# Designing a minibinder against elongation factor 1-beta

The target is elongation factor 1-beta, a translation factor, from the TACK group of archaea. The sequence shown may be a single domain.

Target sequence: MDKMARLIVTVKIMPSDINVNLKDVYEQLKSTLPKEYSVLNYEIVPIAFGLKSLLVNISMPEEKEGGTSELEDIISNMDNVQSVEVLRVSRTF

Starting binder, 76 residues: SNEYDEYLERFSDLYEEVKGSEASSKLKRKLLRMIRKVLRLVRKAKRLKSEKLMKKARAIQKKIFNILVAYVAANQ

Co-folded model of the target and the binder:
């Protein structure tokens, strides 16, 4: 069994519209990401003006070329996503 | 009509939240004007059962949302 190091990436996702169901965005994210990514969990965080954000913890290979850039590109191009921001990158053993 | 009433309530609440916010006077005037237009269009659409008017209201709603998202992102 290969012991490849992994990163846990926390992303903040802003919806494109007030009526977007962020749980549906989370489920779509799980089906969209390449298999090398693992979507671990999520949190829906109220902000202001009825806006909410989606925080997602995602596992990826540490040695992925380009770091988080592919992940960000995939998420930013999803339907119902206005923006994505990487909040933190943490290493696992 | 239930959809119309939900829109009216949401945008009435948004109006009050924008009015009471820390946003600049210029931004508030712009947003409040747009919100009032949405409310007028939805009230008329409800009365006339007009999908055309709802499409206009949804287009303005999208512009309002984009402004609010940008505002919130800039003030994180």
């Amino acid at each position: 069994m290969d012991k490849m190091a992994r990163l846990i990436v926390t992303v903040k996702i802003m919806p494109s519209d007030i009526n977007v169901n962020l749980k549906d965005v989370y489920e779509q994210l799980k089906s969209t990401l390449p298999k090398e990514y693992s979507v671990l969990n999520y949190e829906i965080v109220p902000i202001a003006f009825g806006l909410k954000s989606l925080l997602v913890n995602i596992s990826m290979p540490e040695e992925k070329e380009g770091g988080t850039s592919e992940l960000e590109d995939i998420i930013s191009n999803m339907d119902n996503v206005q923006s994505v921001e990487v909040l933190r990158v943490s290493r696992t053993f | 009509s239930n959809e119309y009433d939900e829109y009216l309530e949401r945008f009435s609440d948004l109006y009050e939240e924008v009015k009471g916010s820390e946003a600049s006077s210029k931004l508030k005037r712009k947003l409040l004007r747009m919100i009032r237009k949405v409310l007028r269009l939805v009230r008329k659409a409800k009365r006339l059962k007009s999908e055309k008017l709802m499409k206009k209201a949804r287009a303005i709603q999208k512009k309002i949302f984009n402004i609010l998202v940008a505002y919130v992102a800039a003030n994180q």

The target's site combines strand residues K12, M14, P15, I47, A48, L51, Q82 and E85 with two loop segments, S16 to N19 and F49 to G50. The binder meets it mainly with helices 1 and 3. Each round makes substitutions in the binder and compares the result with the parent, the best design so far. All structures and binding effects here are computed, not measured.

Round 1. L14Q + E17A is predicted to impair binding. In the parent, both helix 1 residues rest against target F49, and E17 also hydrogen-bonds to its backbone. The variant has no reliable pose, but glutamine is more polar than leucine and alanine cannot form that bond, so either could loosen the hold.

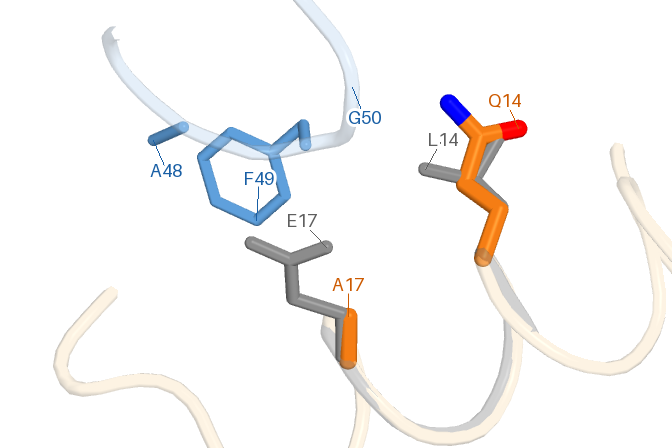
L14Q + E17A overlaid on the parent's pose near target A48, F49 and G50, with old side chains gray, new ones orange and target residues blue. Here and below, any dashes link polar atoms that lie close in one sampled model; the text goes by what most predictions agree on, which may be fewer bonds.

Round 2. L14A + E17R + Q61M + K62E gives a large predicted loss. Besides altering the same two F49 contacts, it removes Q61's hydrogen bond to target D17 and reverses a charge near target S16. The modelled placement is uncertain, and no single cause can be identified.

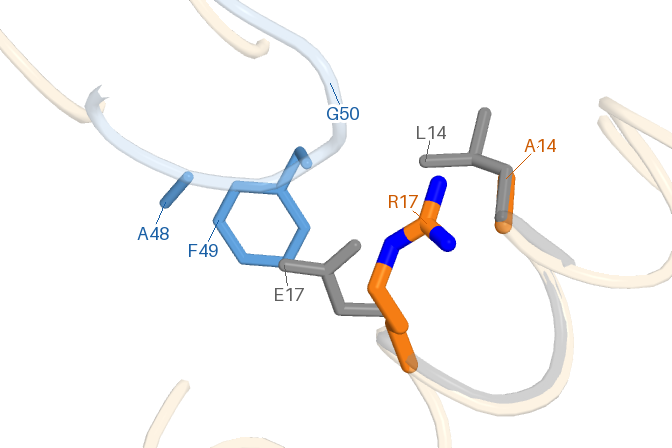
L14A + E17R overlaid on the parent's pose beside target A48, F49 and G50.

Round 3. R10V + E17N + F65N + Y71V comes out behind in the prediction, without a dependable pose. The parent's F65, on helix 3, covers target P15 to I18 and L51, while E17 and Y71 flank F49; R10 only grazes I18. Smaller side chains probably leave these surfaces poorly covered.

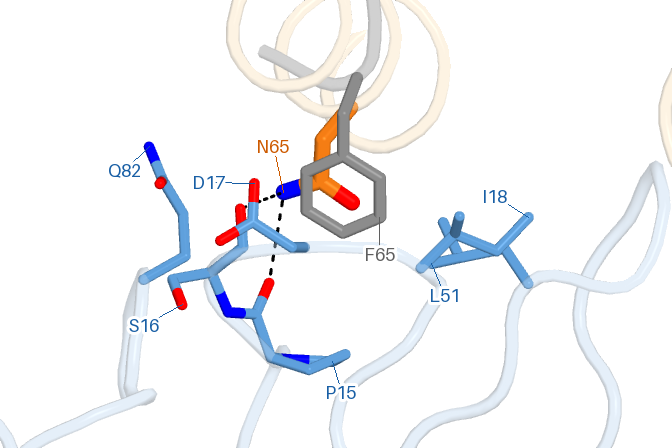
F65N beside target P15 to I18, L51 and Q82.

Round 4. For R10I + E17K, the predicted effect is negative. The new contacts are uncertain. Binder R10 has little contact to lose, so suspicion falls on the lysine, which cannot accept a backbone hydrogen bond from target F49 as glutamate can.

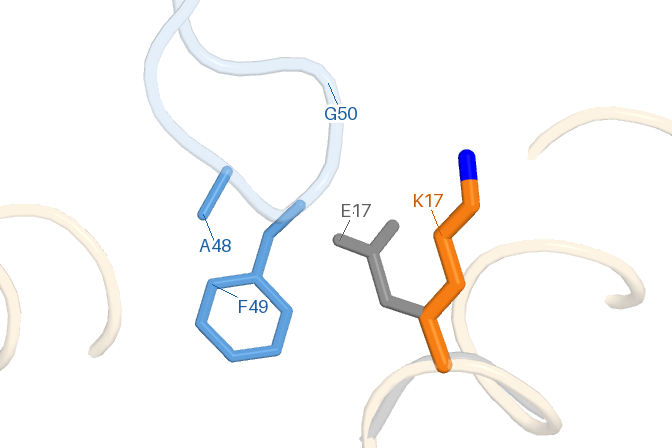
E17K overlaid on the parent's pose near target A48, F49 and G50.

Round 5. E17D + Q61K leaves predicted binding about unchanged, and the parent stays. The shorter aspartate still touches target F49 but loses the backbone bond, while K61 trades a hydrogen bond for a salt bridge with target D17. Binder I64 gains contact with I18, as V69 loses L51 and V72 loses F49. These changes may cancel.

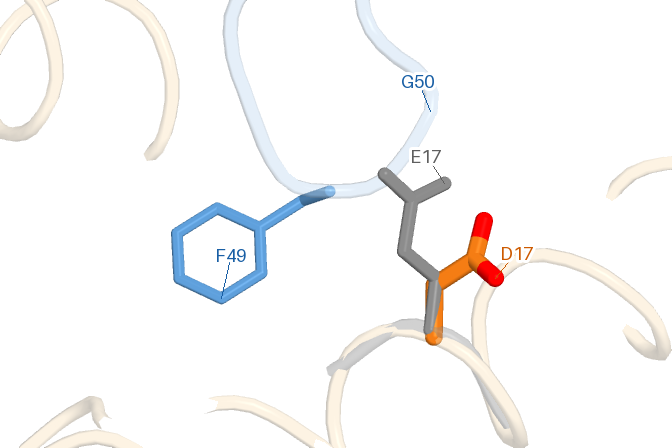
E17D near target F49 and G50, with the parent overlaid on the new pose.

Round 6. With S21N + F65M, predicted binding is reduced. The parent's loop residue S21 lies against target F49, and F65 spans the patch around P15. No trustworthy pose emerges, but flexible methionine may fill that patch less well than a flat ring, or asparagine may crowd F49.

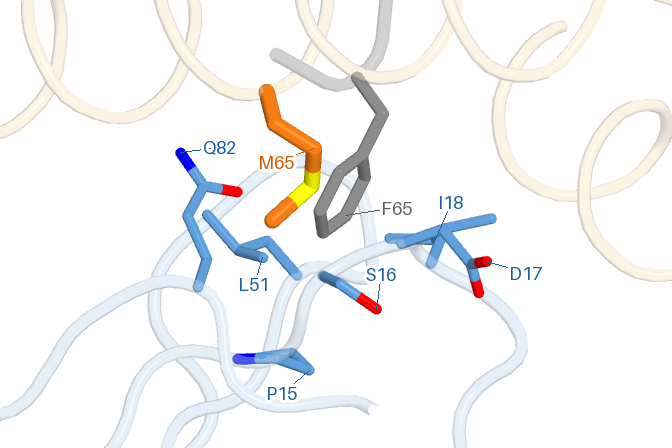
F65M beside target P15 to I18, L51 and Q82.

Round 7. K55E + F65Y brings a large predicted gain and becomes the parent. Tyrosine keeps the ring against target S16, D17, I18 and L51 and adds a hydrogen bond to the P15 backbone. That bond is the likeliest explanation, since binder position 55 has no lasting target contact before or after, though its charge reversal could contribute.

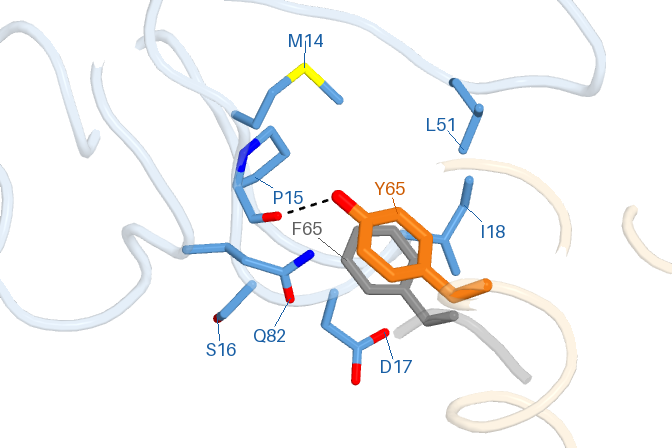
F65Y among target M14 to I18, L51 and Q82.

Round 8. A57V + A73E is predicted to improve binding, and both substitutions are carried forward. Neither helix 3 alanine has a steady target contact, nor does V57. Binder E73 just brushes target M14, and Y65 now also packs against P15. These small shifts do not fully explain the result.

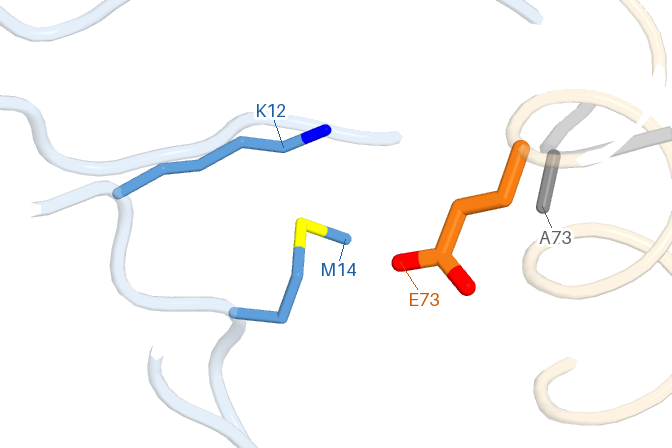
A73E near target K12 and M14.

Round 9. S24P + K46R has essentially no predicted effect and is not kept. These binder positions, in a loop and helix 2, stay clear of the target in both designs, which probably explains their tolerance.

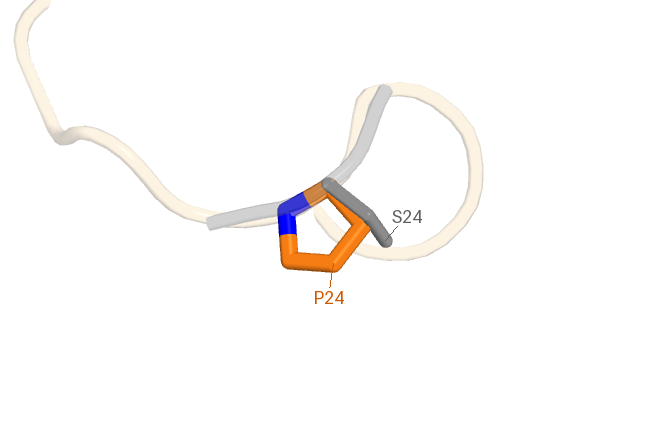
S24P, with no target residue close enough to draw.

Round 10. R10K + L14K + Q61N + K62S falls far behind in the prediction. In the current parent, R10 hydrogen-bonds to target N19, Q61 to D17, and K62 to Q82 and the S16 backbone. The shorter replacements lose all these bonds. Binder K14 exchanges packing on F49 for a bond to its backbone, apparently too little compensation.

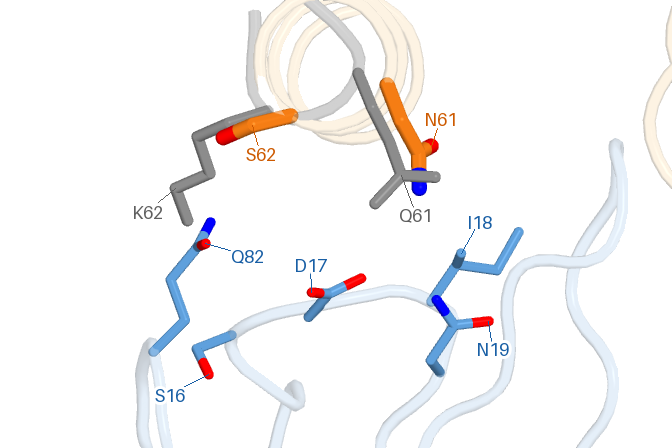
Q61N + K62S facing target S16 to N19 and Q82.

Round 11. E22D + A23M + K49G + Q76R yields a predicted gain, and this variant is the new parent. Among these loop positions, M23 adds nonpolar contact with target F49, while 22 and 49 remain off the interface. Where Q76 only grazed target K12, R76 forms a salt bridge with E85, although it sits near the like-charged K12. Binder E73 now pairs with that lysine. Both the packing and the charge pairs may help.

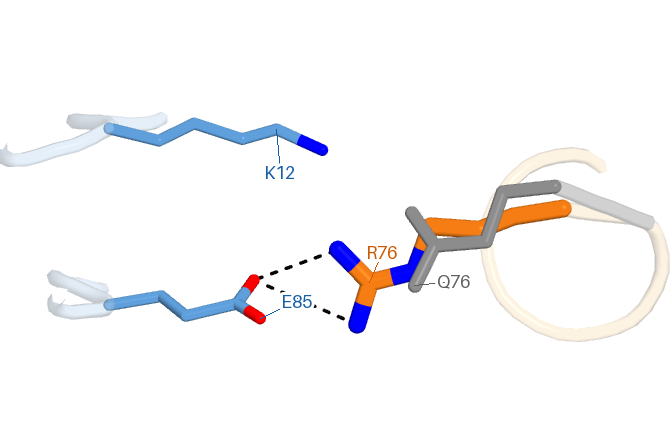
Q76R beside target K12 and E85.

Round 12. Y65F + R76Q is predicted to weaken binding. Without the hydroxyl, binder residue 65 loses its hydrogen bond to target P15, along with its packing there. Q76 hydrogen-bonds to target K12, but the salt bridges to E85 and K12 both disappear. Either reversal could account for the loss.

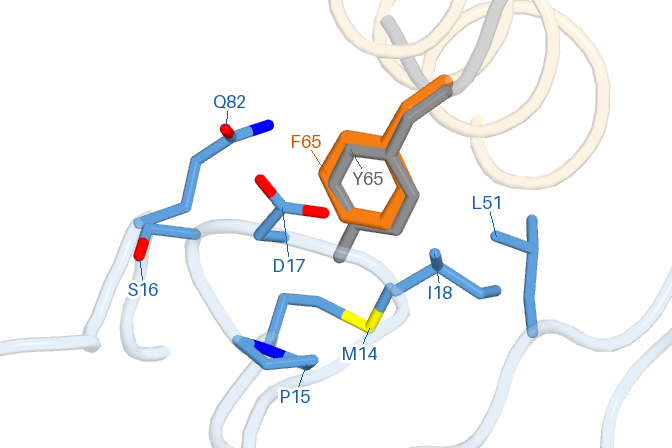
Y65F among target M14 to I18, L51 and Q82.

Round 13. For L68A + R76Q, the predicted effect is strongly negative. L68 on helix 3 touches both target F49 and L51, whereas alanine reaches only L51. Both salt bridges vanish again. The drop exceeds that of round 12, which shares R76Q, suggesting that leucine's bulk matters.

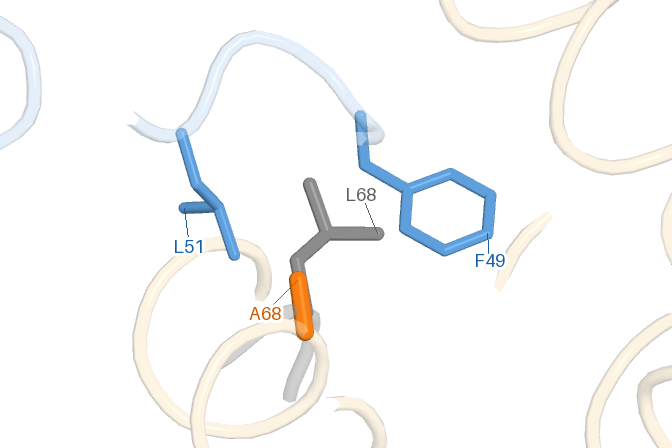
L68A against target F49 and L51.

Round 14. Q61L + E73M produces a large predicted loss. Binder Q61 packs against target I18, which leucine scarcely reaches, and uncharged M73 gives up the salt bridge with K12. Binder Y7, R10 and F11 gain contacts around I18 and N19, but these seem not to compensate.

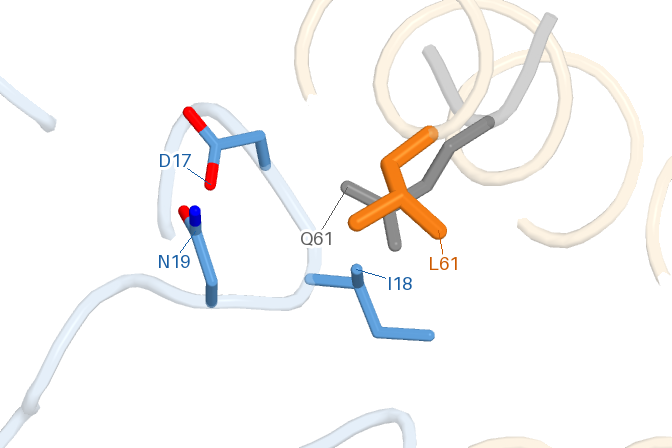
Q61L near target D17, I18 and N19.

Round 15. L14Y + E17Q + Q61N + E73I is predicted to impair binding greatly. Binder Q17 preserves both interactions with target F49, but Y14 shifts from F49 to I18, N61 leaves I18, and I73 cannot pair with K12. Binder R10 also loses N19, and V69 loses L51. The damage appears spread across the interface.

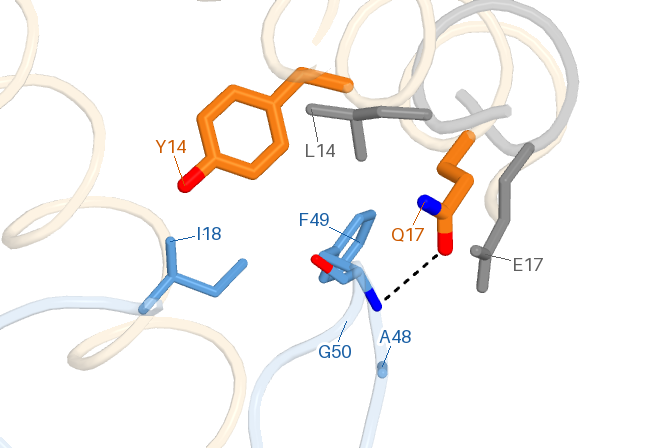
L14Y + E17Q near target I18, A48, F49 and G50.

Round 16. With E17S + M23Q, predicted binding is sharply reduced, and the pose becomes unreliable. Both parent residues contact target F49. Serine is probably too short to reach its backbone, and glutamine offers the ring a more polar neighbor than methionine does.

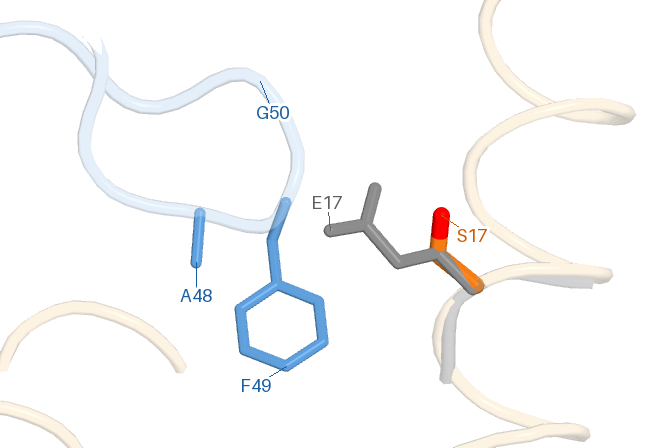
E17S overlaid on the parent's pose beside target A48, F49 and G50.

Round 17. Y7H + L68D comes out far behind in the prediction. Binder position 7 only skims target N19 either way, and D68 still lies against F49 and L51. The likely cost is chemical: a carboxylate among nonpolar side chains sheds water without gaining a partner.

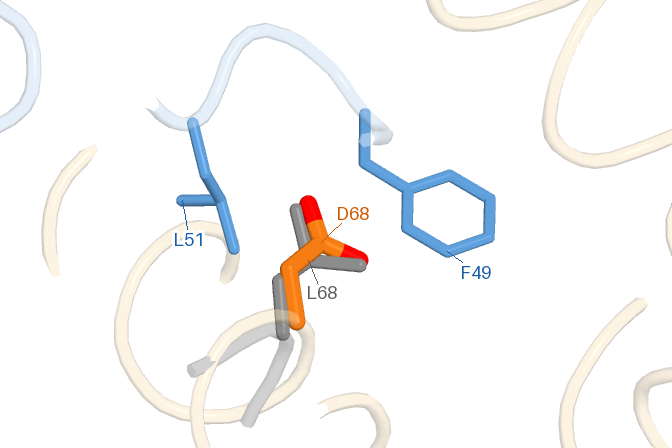
L68D against target F49 and L51.

Round 18. Q61E + Y65F results in a predicted loss. Binder E61 keeps its contact with target I18 and hydrogen-bonds to N19, but brings negative charge close to D17. F65 retains the ring's packing without the P15 bond. Repulsion and the missing bond are both plausible causes.

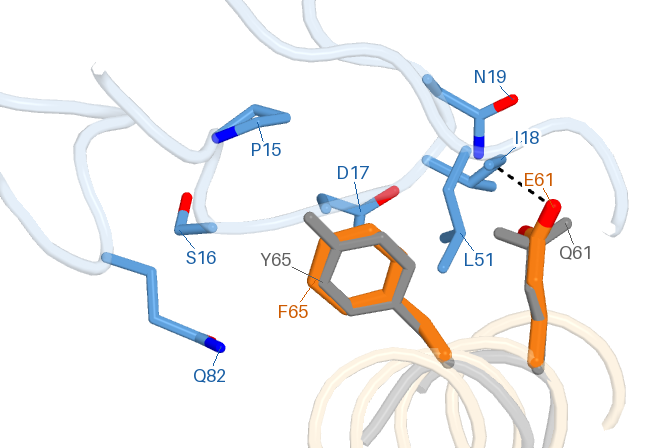
Q61E + Y65F beside target P15 to N19, L51 and Q82.

Round 19. R10Q + K62R + Y71L + V72A has a strongly negative predicted effect. The first two substitutions lose hydrogen bonds to target N19 and the S16 backbone. L71 hardly reaches F49, and A72 largely withdraws from I47, F49 and L51. Binder Q61's packing and E73's salt bridge also go, so several losses probably add up.

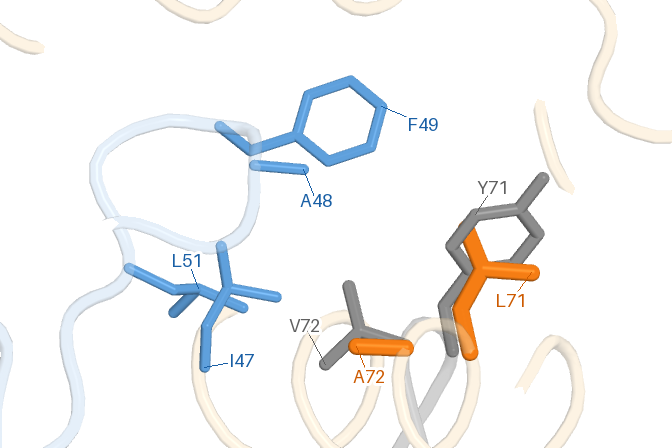
Y71L + V72A facing target I47, A48, F49 and L51.

The best design is the round 11 variant, with a confidently modelled interface and a large predicted gain over the start. It carries E22D + A23M + K49G + K55E + A57V + F65Y + A73E + Q76R.

Final sequence: SNEYDEYLERFSDLYEEVKGSDMSSKLKRKLLRMIRKVLRLVRKAKRLGSEKLMEKVRAIQKKIYNILVAYVEANR

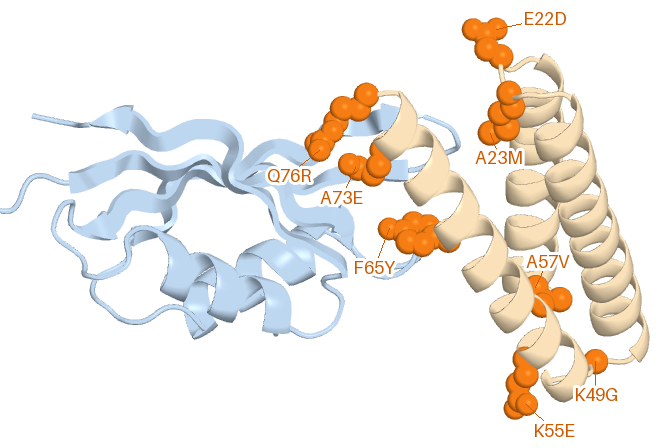
The final complex, with the target pale blue, the binder pale orange and side chains that differ from the start as orange spheres.

What does this target want? Every round combines substitutions, so individual preferences are inferences. The predictions favor enclosing target F49 with binder L14, V18, S21, M23, L68, Y71 and V72, with V69 extending the nonpolar surface over M14 and L51. Position 17 appears to suit a side chain that can reach and hydrogen-bond to the F49 backbone, as glutamate does. At 65 they favor tyrosine, whose ring covers target P15 to I18 while its hydroxyl bonds to the P15 backbone.

Around the rim, the predictions favor long polar side chains: binder R10 for target N19, Q61 against I18, K62 for the S16 backbone, acidic E73 for K12 and basic R76 for E85. They argue against shrinking the residues around F49, burying a charge at 68, placing an acid at 61 beside target D17, and exchanging the salt bridges for neutral side chains.